A binder for this site must cover a long, partly hydrophobic helical surface while accommodating the many charged side chains that run through and around it. Leucine, valine and isoleucine offer nonpolar contact, but neighboring lysines, arginines and acids are costly to bury without partners. The target is a cytosolic protein, possibly represented here by a single domain, and the binder is a 69-residue miniprotein. All structures and outcomes described are model predictions, and none has been tested by experiment.

Target sequence: MSHHKHRRSIVNRLARIEGHVRSIKEMAQQDRDCGDLLIQIAAVRKALDNTGKLILRDHLEGCVVEAIRSGNQEKVLGDLKDALDKFIR

Starting binder sequence: KLTFAEALSESLSAVKSFSEFYEETFGKEDEDEDLYKAESEEEKEKSREFWAVGKQLVNYLLSVPKQAQ

A model of the two together, with the target as the first chain:
């Protein structure tokens, strides 16, 4: 199924981000400069944002078909709207 | 006033356009090398536009009439 291909890419991106966050933790444990830490944190935020764009792009077609076909658009799309509102401040 | 078939067609067309916007703006291939790409000011504006259009699309889809009452 097509969503399995994109799921693997999303998992790979998150695994790279996980390793990056672990490195930031080690930098903080080593008492690294605050500016260096913030630069790395900004990079992680960007990587998560890019991953989120992929998730949204890949998910919407399935959501539209299900919401319209089932008449359950308020739950499916409402949950997505709430997630987007929290993600995009 | 849209029929169910027309609402479905418009909704799927809007989602396809959003997917094309993603590919035109961020690239056709989802290679991991783009994960940490630095953004120019133009790219930051396009990223904000992507999210704004995405929210507007979800709000539009929520407004599509329900098939059943």
């Amino acid at each position: 199924m097509s969503h399995h291909k994109h799921r693997r890419s999303i998992v790979n991106r998150l695994a790279r981000i996980e390793g990056h966050v672990r490195s930031i933790k080690e930098m903080a444990q080593q008492d690294r400069d605050c500016g260096d830490l913030l630069i790395q944190i900004a990079a992680v935020r960007k990587a998560l944002d890019n991953t989120g764009k992929l998730i949204l792009r890949d998910h919407l077609e399935g959501c539209v078909v299900e919401a319209i076909r089932s008449g359950n658009q308020e739950k499916v799309l409402g949950d997505l709207k709430d997630a987007l509102d929290k993600f995009i401040r | 006033k849209l029929t169910f078939a027309e609402a479905l067609s418009e909704s799927l067309s809007a989602v396809k356009s959003f997917s094309e916007f993603y590919e035109e703006t961020f690239g056709k291939e989802d290679e991991d090398e783009d994960l940490y790409k630095a953004e120019s000011e133009e790219e930051k504006e396009k990223s904000r536009e992507f999210w704004a259009v995405g929210k507007q699309l979800v709000n539009y889809l929520l407004s599509v009439p329900k098939q059943a009452q």

In the starting model, the binder's first helix lies along target residues from Lys53 to Ile68. A connecting loop reaches the target's Arg16, His20 and Lys46, and the second helix sets Trp51 among several nonpolar target side chains. Every mutation is in the binder, and each variant is built on the best design so far.

Computationally, the binder carrying Phe26→Met + Lys37→Ser binds less well than the starting design. Originally, Phe26 in the first helix rests against target Lys53, and the backbone of loop residue Lys37 hydrogen-bonds to target Lys46. Methionine gives up a flat aromatic face, while serine could in principle keep the backbone bond. The variant has no reliable docked structure, so the cause remains open.

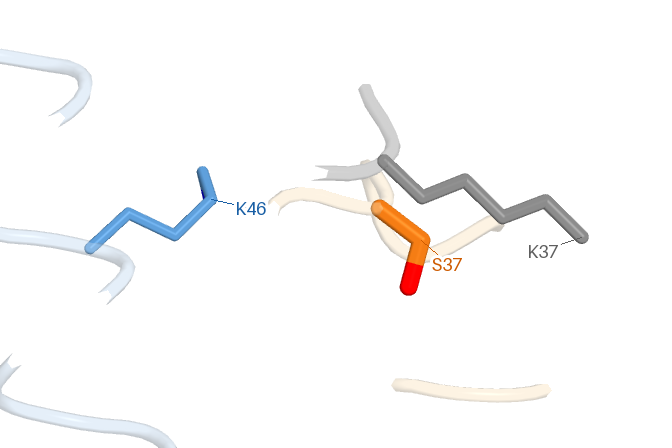
Lys37→Ser beside target Lys46, with the old side chain in gray, the new one in orange and target residues in blue. The close-ups each come from a single predicted structure, whose polar contacts are dashed; a bond that most other predictions lack is treated as absent in the text.

The Phe50→Met + Val64→Ser variant is predicted to engage the target less strongly than the starting design. Phe50, in the second helix, also lies against target Lys53, whereas the binder's Val64, in the tail, has no steady contact. A ring may cover the lysine's hydrocarbon stem better than a flexible chain does, but no dependable pose is available to check this.

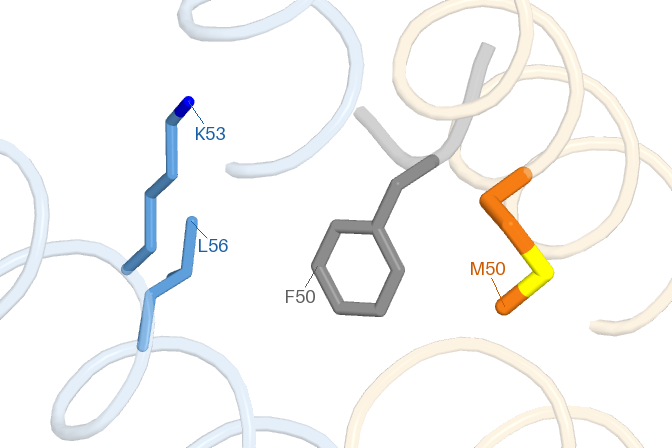
Phe50→Met with target Lys53 and Leu56.

The Phe4→Met + Phe50→Asn + Lys55→Met + Pro65→Ile mutant should bind less avidly than the starting design, according to the model. It removes the Phe50 ring from target Lys53, along with the charge that lets Lys55 pair with target Asp85. Phe4 and Pro65 have no consistent contacts to lose. The first two losses are plausible causes, although the variant's placement is uncertain.

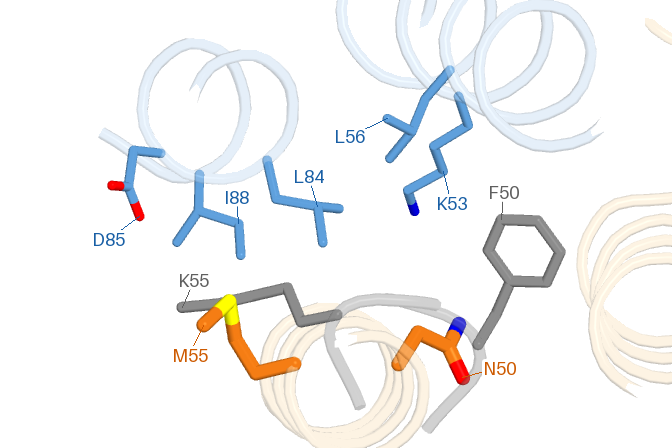
Lys55→Met and Phe50→Asn with target Lys53, Leu56, Leu84, Asp85 and Ile88.

Judged against the starting design, the Tyr22→Arg + Phe26→Tyr + Leu35→Phe + Leu57→Phe variant has a looser predicted hold. Tyr22 lies on target Lys53 and Arg57, where an arginine would add positive charge to an already basic patch. The other mutations enlarge side chains: Phe26 at target Lys53, Leu35 among target Arg13, Arg16, Ile17 and Ala47, and Leu57 near target Leu60. Without a credible pose, repulsion and crowding cannot be told apart.

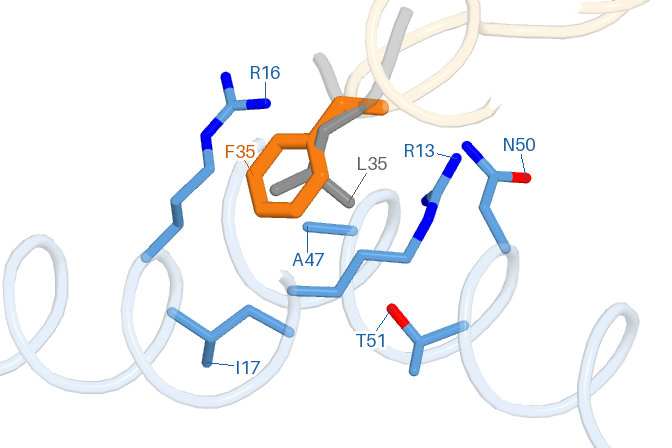
Leu35→Phe among target Arg13, Arg16, Ile17, Ala47, Asn50 and Thr51.

For Leu12→Glu + Glu39→Ser, computed binding is much stronger than for the starting design. Leu12, in the first helix, only grazes target Val64. Glutamate instead lays its stem on target Val65 and forms a salt bridge with Arg69, suiting a spot where nonpolar surface meets charge. Ser39 keeps the loop's faint contact with target Lys46 but not that with Lys53. Elsewhere, binder Val64 gains target Ile68, and Leu35 leaves target Ile17. The salt bridge is an attractive explanation, though its effect is not isolated. Both mutations are carried forward.

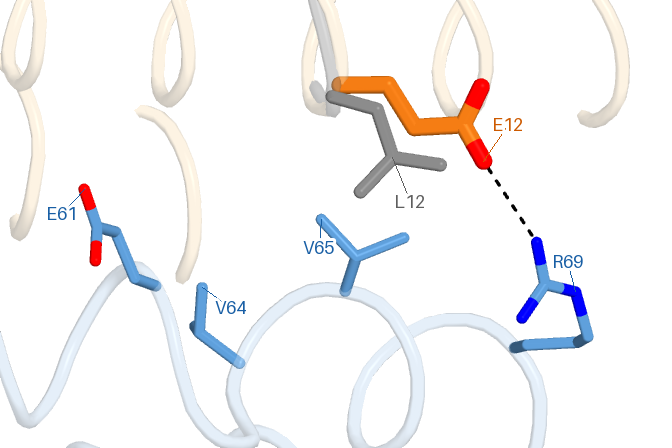
Leu12→Glu with target Glu61, Val64, Val65 and Arg69.

Computationally, the binder carrying Tyr36→Asn + Pro65→Ala binds comparably to the best design so far. Loop residue Tyr36, now resting on target Gln40, becomes an asparagine with no steady partner, while Ala65 sits more closely on target Gln73 than proline did. Binder Glu43 gains a salt bridge to target Lys46 and Phe50 reaches target Leu56, but contacts with target Val64 and Ile68 are lost. These changes may offset one another, and neither mutation is kept.

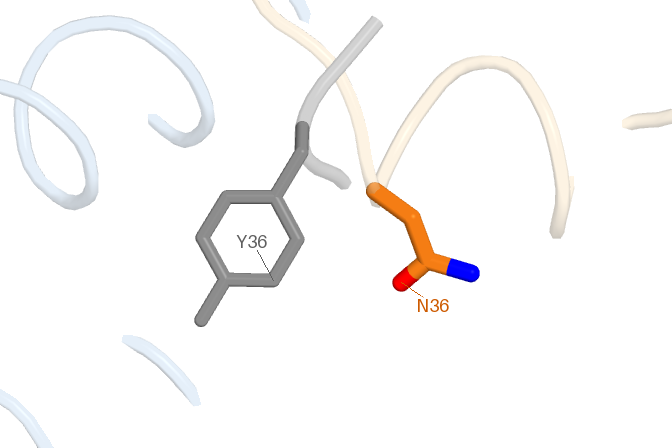
Tyr36→Asn, with the earlier binder laid onto the new pose.

The Leu8→Thr + Glu12→Ile + Glu23→Gln + Leu61→Trp variant is predicted to engage the target less strongly than the best design so far. Two salt bridges from the first helix disappear, Glu12 to target Arg69 and Glu23 to target Arg57, and the neutral replacements make only glancing contact. Thr8 keeps target Ile68 but loses Arg69. In the second helix, Trp61 retains target Val64 and Leu77 and trades Ile68 for Leu60. The lost charge pairs may well outweigh the added bulk.

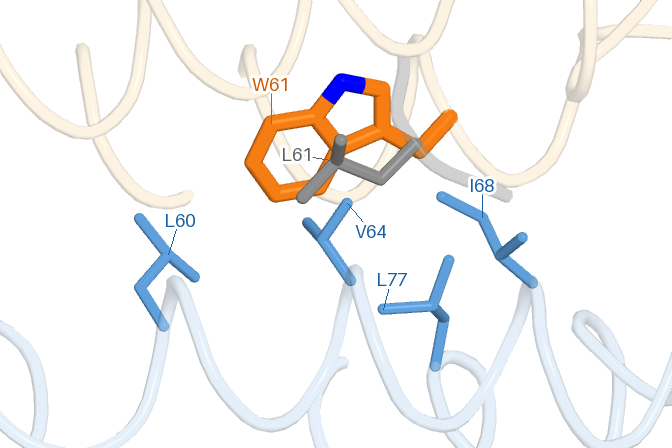
Leu61→Trp with target Leu60, Val64, Ile68 and Leu77.

The Val15→Ile + Gly27→Ala + Lys37→Glu + Ser39→Met mutant should, in the model, bind more avidly than the best design so far. Ile15 keeps valine's contacts with target Leu60 and Glu61 and also reaches Val64. Met39 extends from the loop onto target Lys46 and Asp49, where serine made little contact. Glu37 only brushes target Ala43 and Lys46, but replaces a like charge near that lysine, with which binder Glu43 now pairs. Ala27 has no steady contact and may stabilize the first helix. Credit cannot be divided, and all four mutations are carried forward.

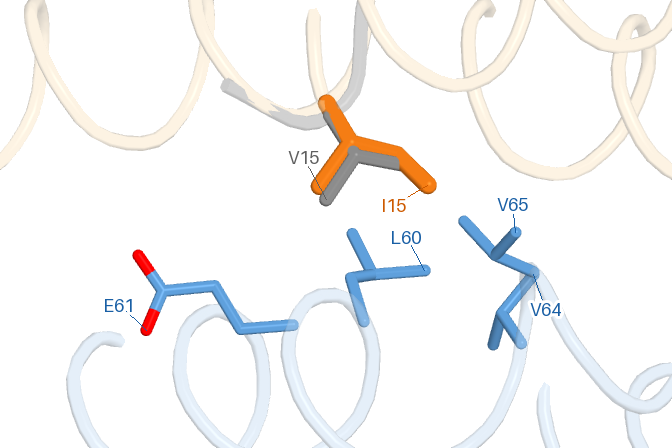
Val15→Ile with target Leu60, Glu61, Val64 and Val65.

Judged against the best design so far, the Glu29→Leu + Asp30→Asn variant has a far looser predicted hold. At the end of the first helix, Glu29 hydrogen-bonds to target Asn50 and Asp30 lies at the edge of target Arg13. Leucine cannot make that bond, and together the mutations remove two negative charges near a basic stretch. This may explain why the model finds no convincing pose.

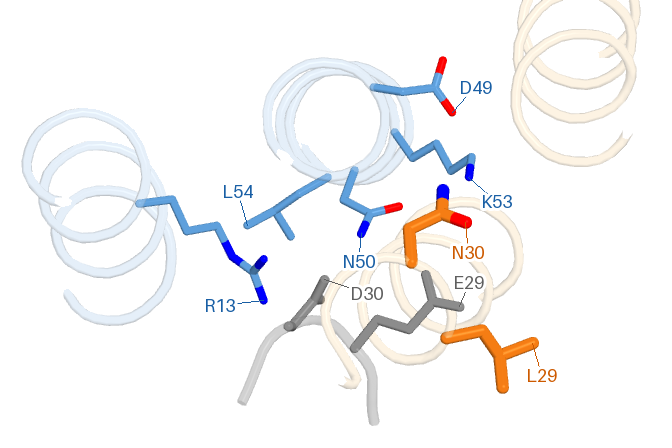
Glu29→Leu and Asp30→Asn, laid onto the earlier pose, near target Arg13, Asn50 and Lys53.

For Leu8→Thr + Asp30→Glu, computed binding is much weaker than for the best design so far, and no reliable pose emerges. Threonine offers less nonpolar surface than Leu8 presents to target Ile68. Glutamate keeps the charge of Asp30 near target Arg13 but moves it outward by one carbon. Either change could be responsible.

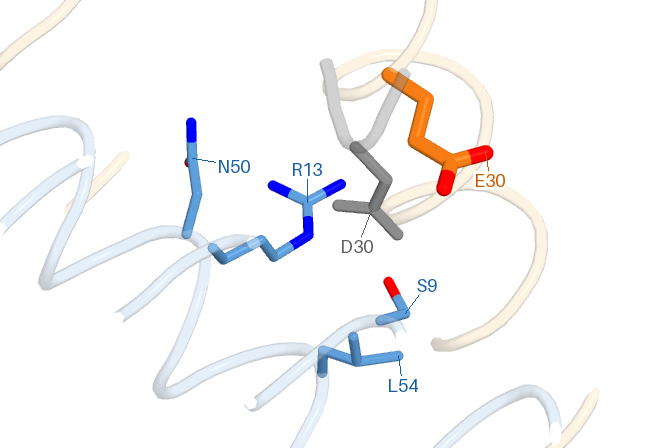
Asp30→Glu, laid onto the earlier pose, with target Ser9, Arg13, Asn50 and Leu54.

Computationally, the binder carrying Asp30→Glu + Ala38→Pro binds far less well than the best design so far. Ala38 only skims target Ala42, Ala43 and Lys46, so neither original residue makes a substantial contact. Proline restricts the backbone and could distort the loop, but the variant's position is too uncertain to show this.

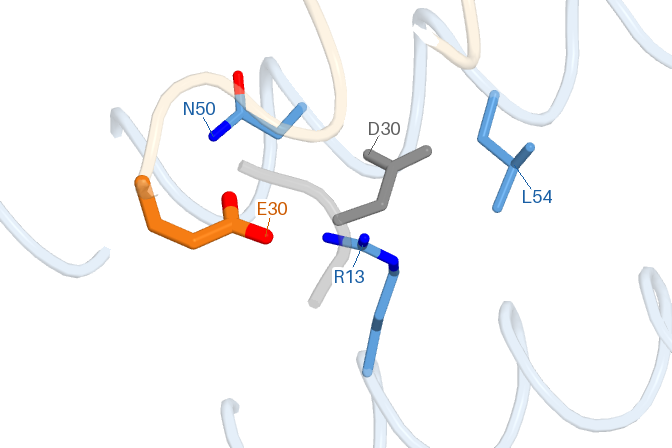
Asp30→Glu, laid onto the earlier pose, with target Arg13, Asn50 and Leu54.

The Ala7→Ser + Asp30→Glu variant is predicted to engage the target much less strongly than the best design so far, with no settled pose. Ala7, in the first helix, has no steady target contact, so suspicion falls on the recurring Asp30→Glu. The marginal contact of Asp30 with target Arg13 does not explain so large a loss. Aspartate may instead help shape the turn from helix into loop.

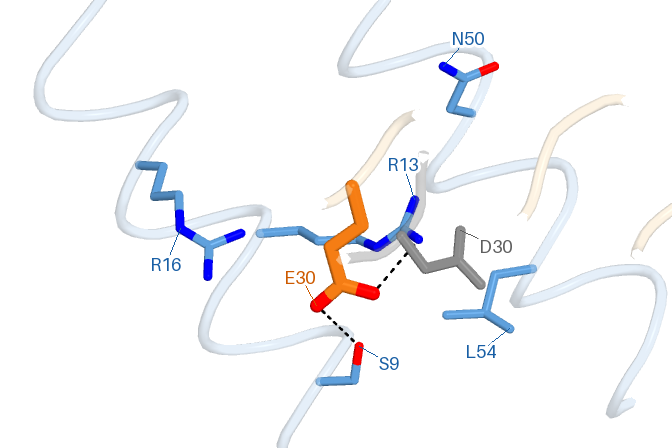
Asp30→Glu with target Ser9, Arg13, Arg16, Asn50 and Leu54.

The Glu12→Lys + Ile15→Met + Glu29→Asp + Tyr36→Phe mutant should bind less avidly than the best design so far, by computation. Lys12 still lies on target Val65 but puts a positive charge beside Arg69 in place of the salt bridge. Met15 keeps target Val64 and loses Leu60 and Glu61. The shorter Asp29 no longer bonds to target Asn50, while Phe36 rests on target His20 as tyrosine does in the current best design. The first three changes could each contribute.

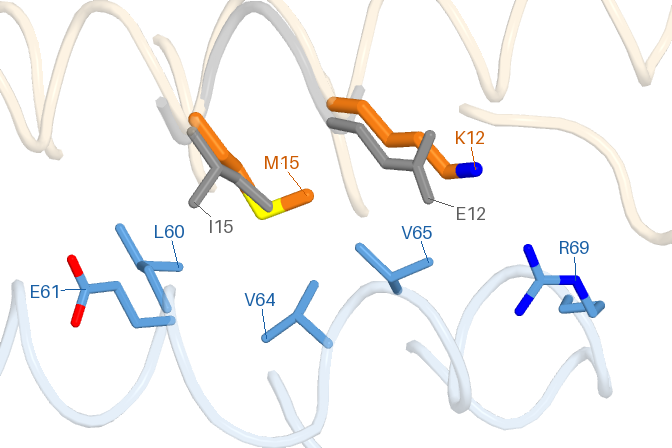
Ile15→Met and Glu12→Lys with target Leu60, Glu61, Val64, Val65 and Arg69.

Judged against the best design so far, the Asp30→Glu + Lys46→Gln variant has a far looser predicted hold and no trustworthy pose. The binder's Lys46, in the second helix, makes no steady target contact. Glu30 has now accompanied large losses with four different partner mutations. This suggests that charge alone is insufficient at position 30, although the mutation is never examined by itself.

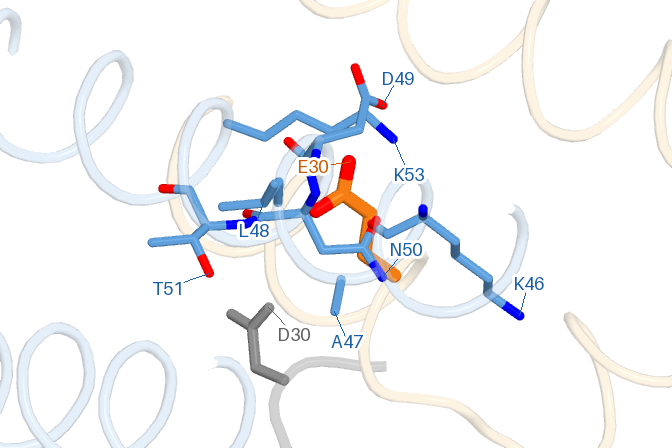
Asp30→Glu, laid onto the earlier pose, with target residues including Lys46, Asp49, Asn50 and Lys53.

For Phe26→Asp + Ala38→Asp + Trp51→Ala + Val58→Asp, computed binding is much weaker than for the best design so far, and docking is unresolved. Trp51 hydrogen-bonds to target Asp49 and fits among Gly52, Lys53, Leu56, Leu84, Phe87 and Ile88, a space alanine cannot fill. Asp58 puts charge where valine meets target Leu80, Lys81 and Leu84. Asp26 removes a ring from target Lys53, and Asp38 adds charge to a lightly engaged loop position. Lost hydrophobic burial is a likely cause, but no single mutation can be blamed.

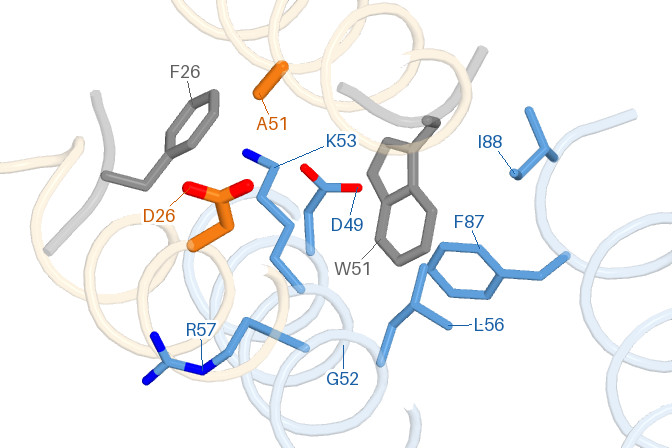
Trp51→Ala and Phe26→Asp, laid onto the earlier pose, with target residues including Asp49, Lys53, Leu56, Phe87 and Ile88.

Computationally, the binder carrying Gly54→Asp + Leu62→His binds far less well than the best design so far. Gly54, in the second helix, passes near target Leu56 and Leu84, where a carboxylate would probably be cramped and poorly solvated. Histidine brings a polar ring to the contact Leu62 makes with target Glu74, Leu77 and Lys81. Both explanations are inferences, since the variant has no reliable pose.

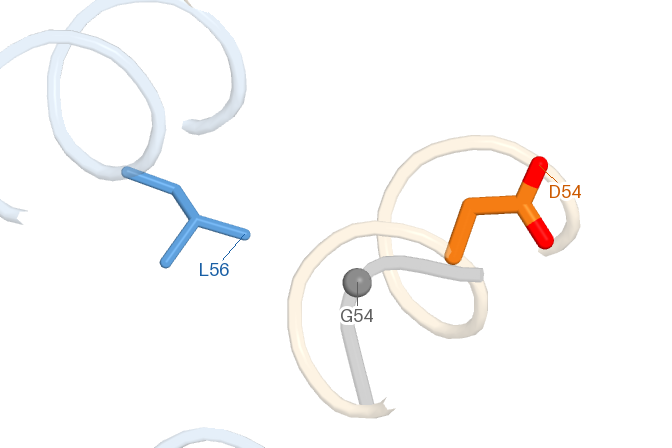
Gly54→Asp, laid onto the earlier pose, beside target Leu56.

The Ser47→Trp + Asn59→Asp variant is predicted to engage the target much less strongly than the best design so far. The small hydroxyl of Ser47 hydrogen-bonds to target Asp49 and Lys53, and a bulky indole would probably disrupt both bonds. Asn59 only grazes target Lys81. Any attraction that aspartate adds there is not enough to yield a well-defined complex.

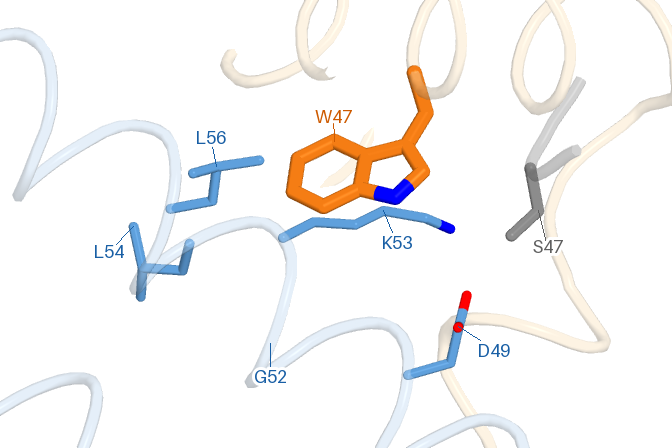
Ser47→Trp, laid onto the earlier pose, with target Asp49, Gly52, Lys53, Leu54 and Leu56.

The Leu61→Phe + Leu62→Phe mutant should, in the model, bind far less avidly than the best design so far. The two leucines flank target Leu77, with Leu61 also reaching target Val64 and Ile68, and Leu62 reaching target Glu74 and Lys81. No convincing pose remains. Because the replacements are still hydrophobic, shape is the likelier problem, with two rigid rings fitting poorly where branched chains did.

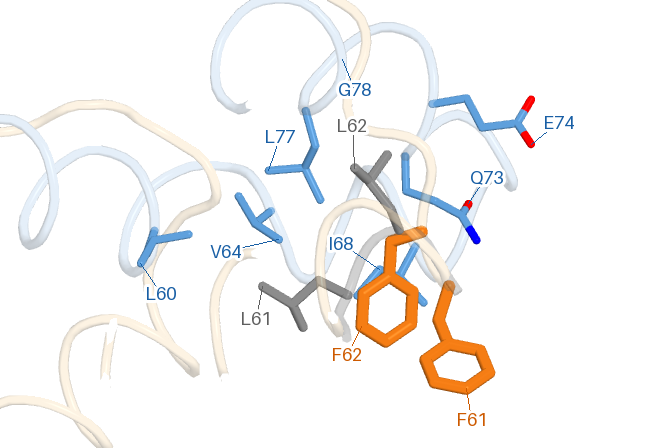
Leu61→Phe and Leu62→Phe, laid onto the earlier pose, with target residues including Val64, Ile68, Glu74 and Leu77.

The best design overall carries Leu12→Glu + Val15→Ile + Gly27→Ala + Lys37→Glu + Glu39→Met relative to the start. It is predicted to bind far better than the starting design, and its interface is modelled with confidence.

Final binder sequence: KLTFAEALSESESAIKSFSEFYEETFAKEDEDEDLYEAMSEEEKEKSREFWAVGKQLVNYLLSVPKQAQ

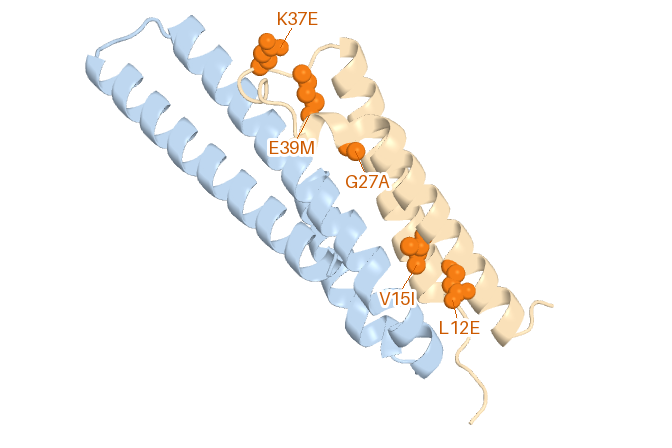
The final complex, with the target in pale blue, the binder in pale orange and side chains that differ from the start as orange spheres.

The predictions favor a closely fitted hydrophobic core, though every inference rests on mutations made in groups. Binder Trp51 fills the site around target Leu56, Leu84, Phe87 and Ile88. Aliphatic side chains at binder positions 8, 15, 58, 61 and 62 cover the surface formed by target Leu60, Val64, Ile68, Leu77 and Leu80, with Phe18 alongside. The rings of binder Tyr22, Phe26 and Phe50 lie against target Lys53, and Met39 covers target Lys46 and Asp49.

Around this core, the predictions favor complementary polar groups. Binder glutamates at 12, 23 and 43 pair with target Arg69, Arg57 and Lys46, and binder lysines at 55 and 66 pair with target Asp85 and Glu74. Binder Glu29 reaches target Asn50, and the small Ser47 bonds to target Asp49 and Lys53. The models argue against placing positive charge beside the target's arginines, putting acids at binder positions 54 and 58, or adding aromatic bulk at 47, 61 and 62. They also favor leaving binder Asp30 unchanged, despite its slight contact with the target.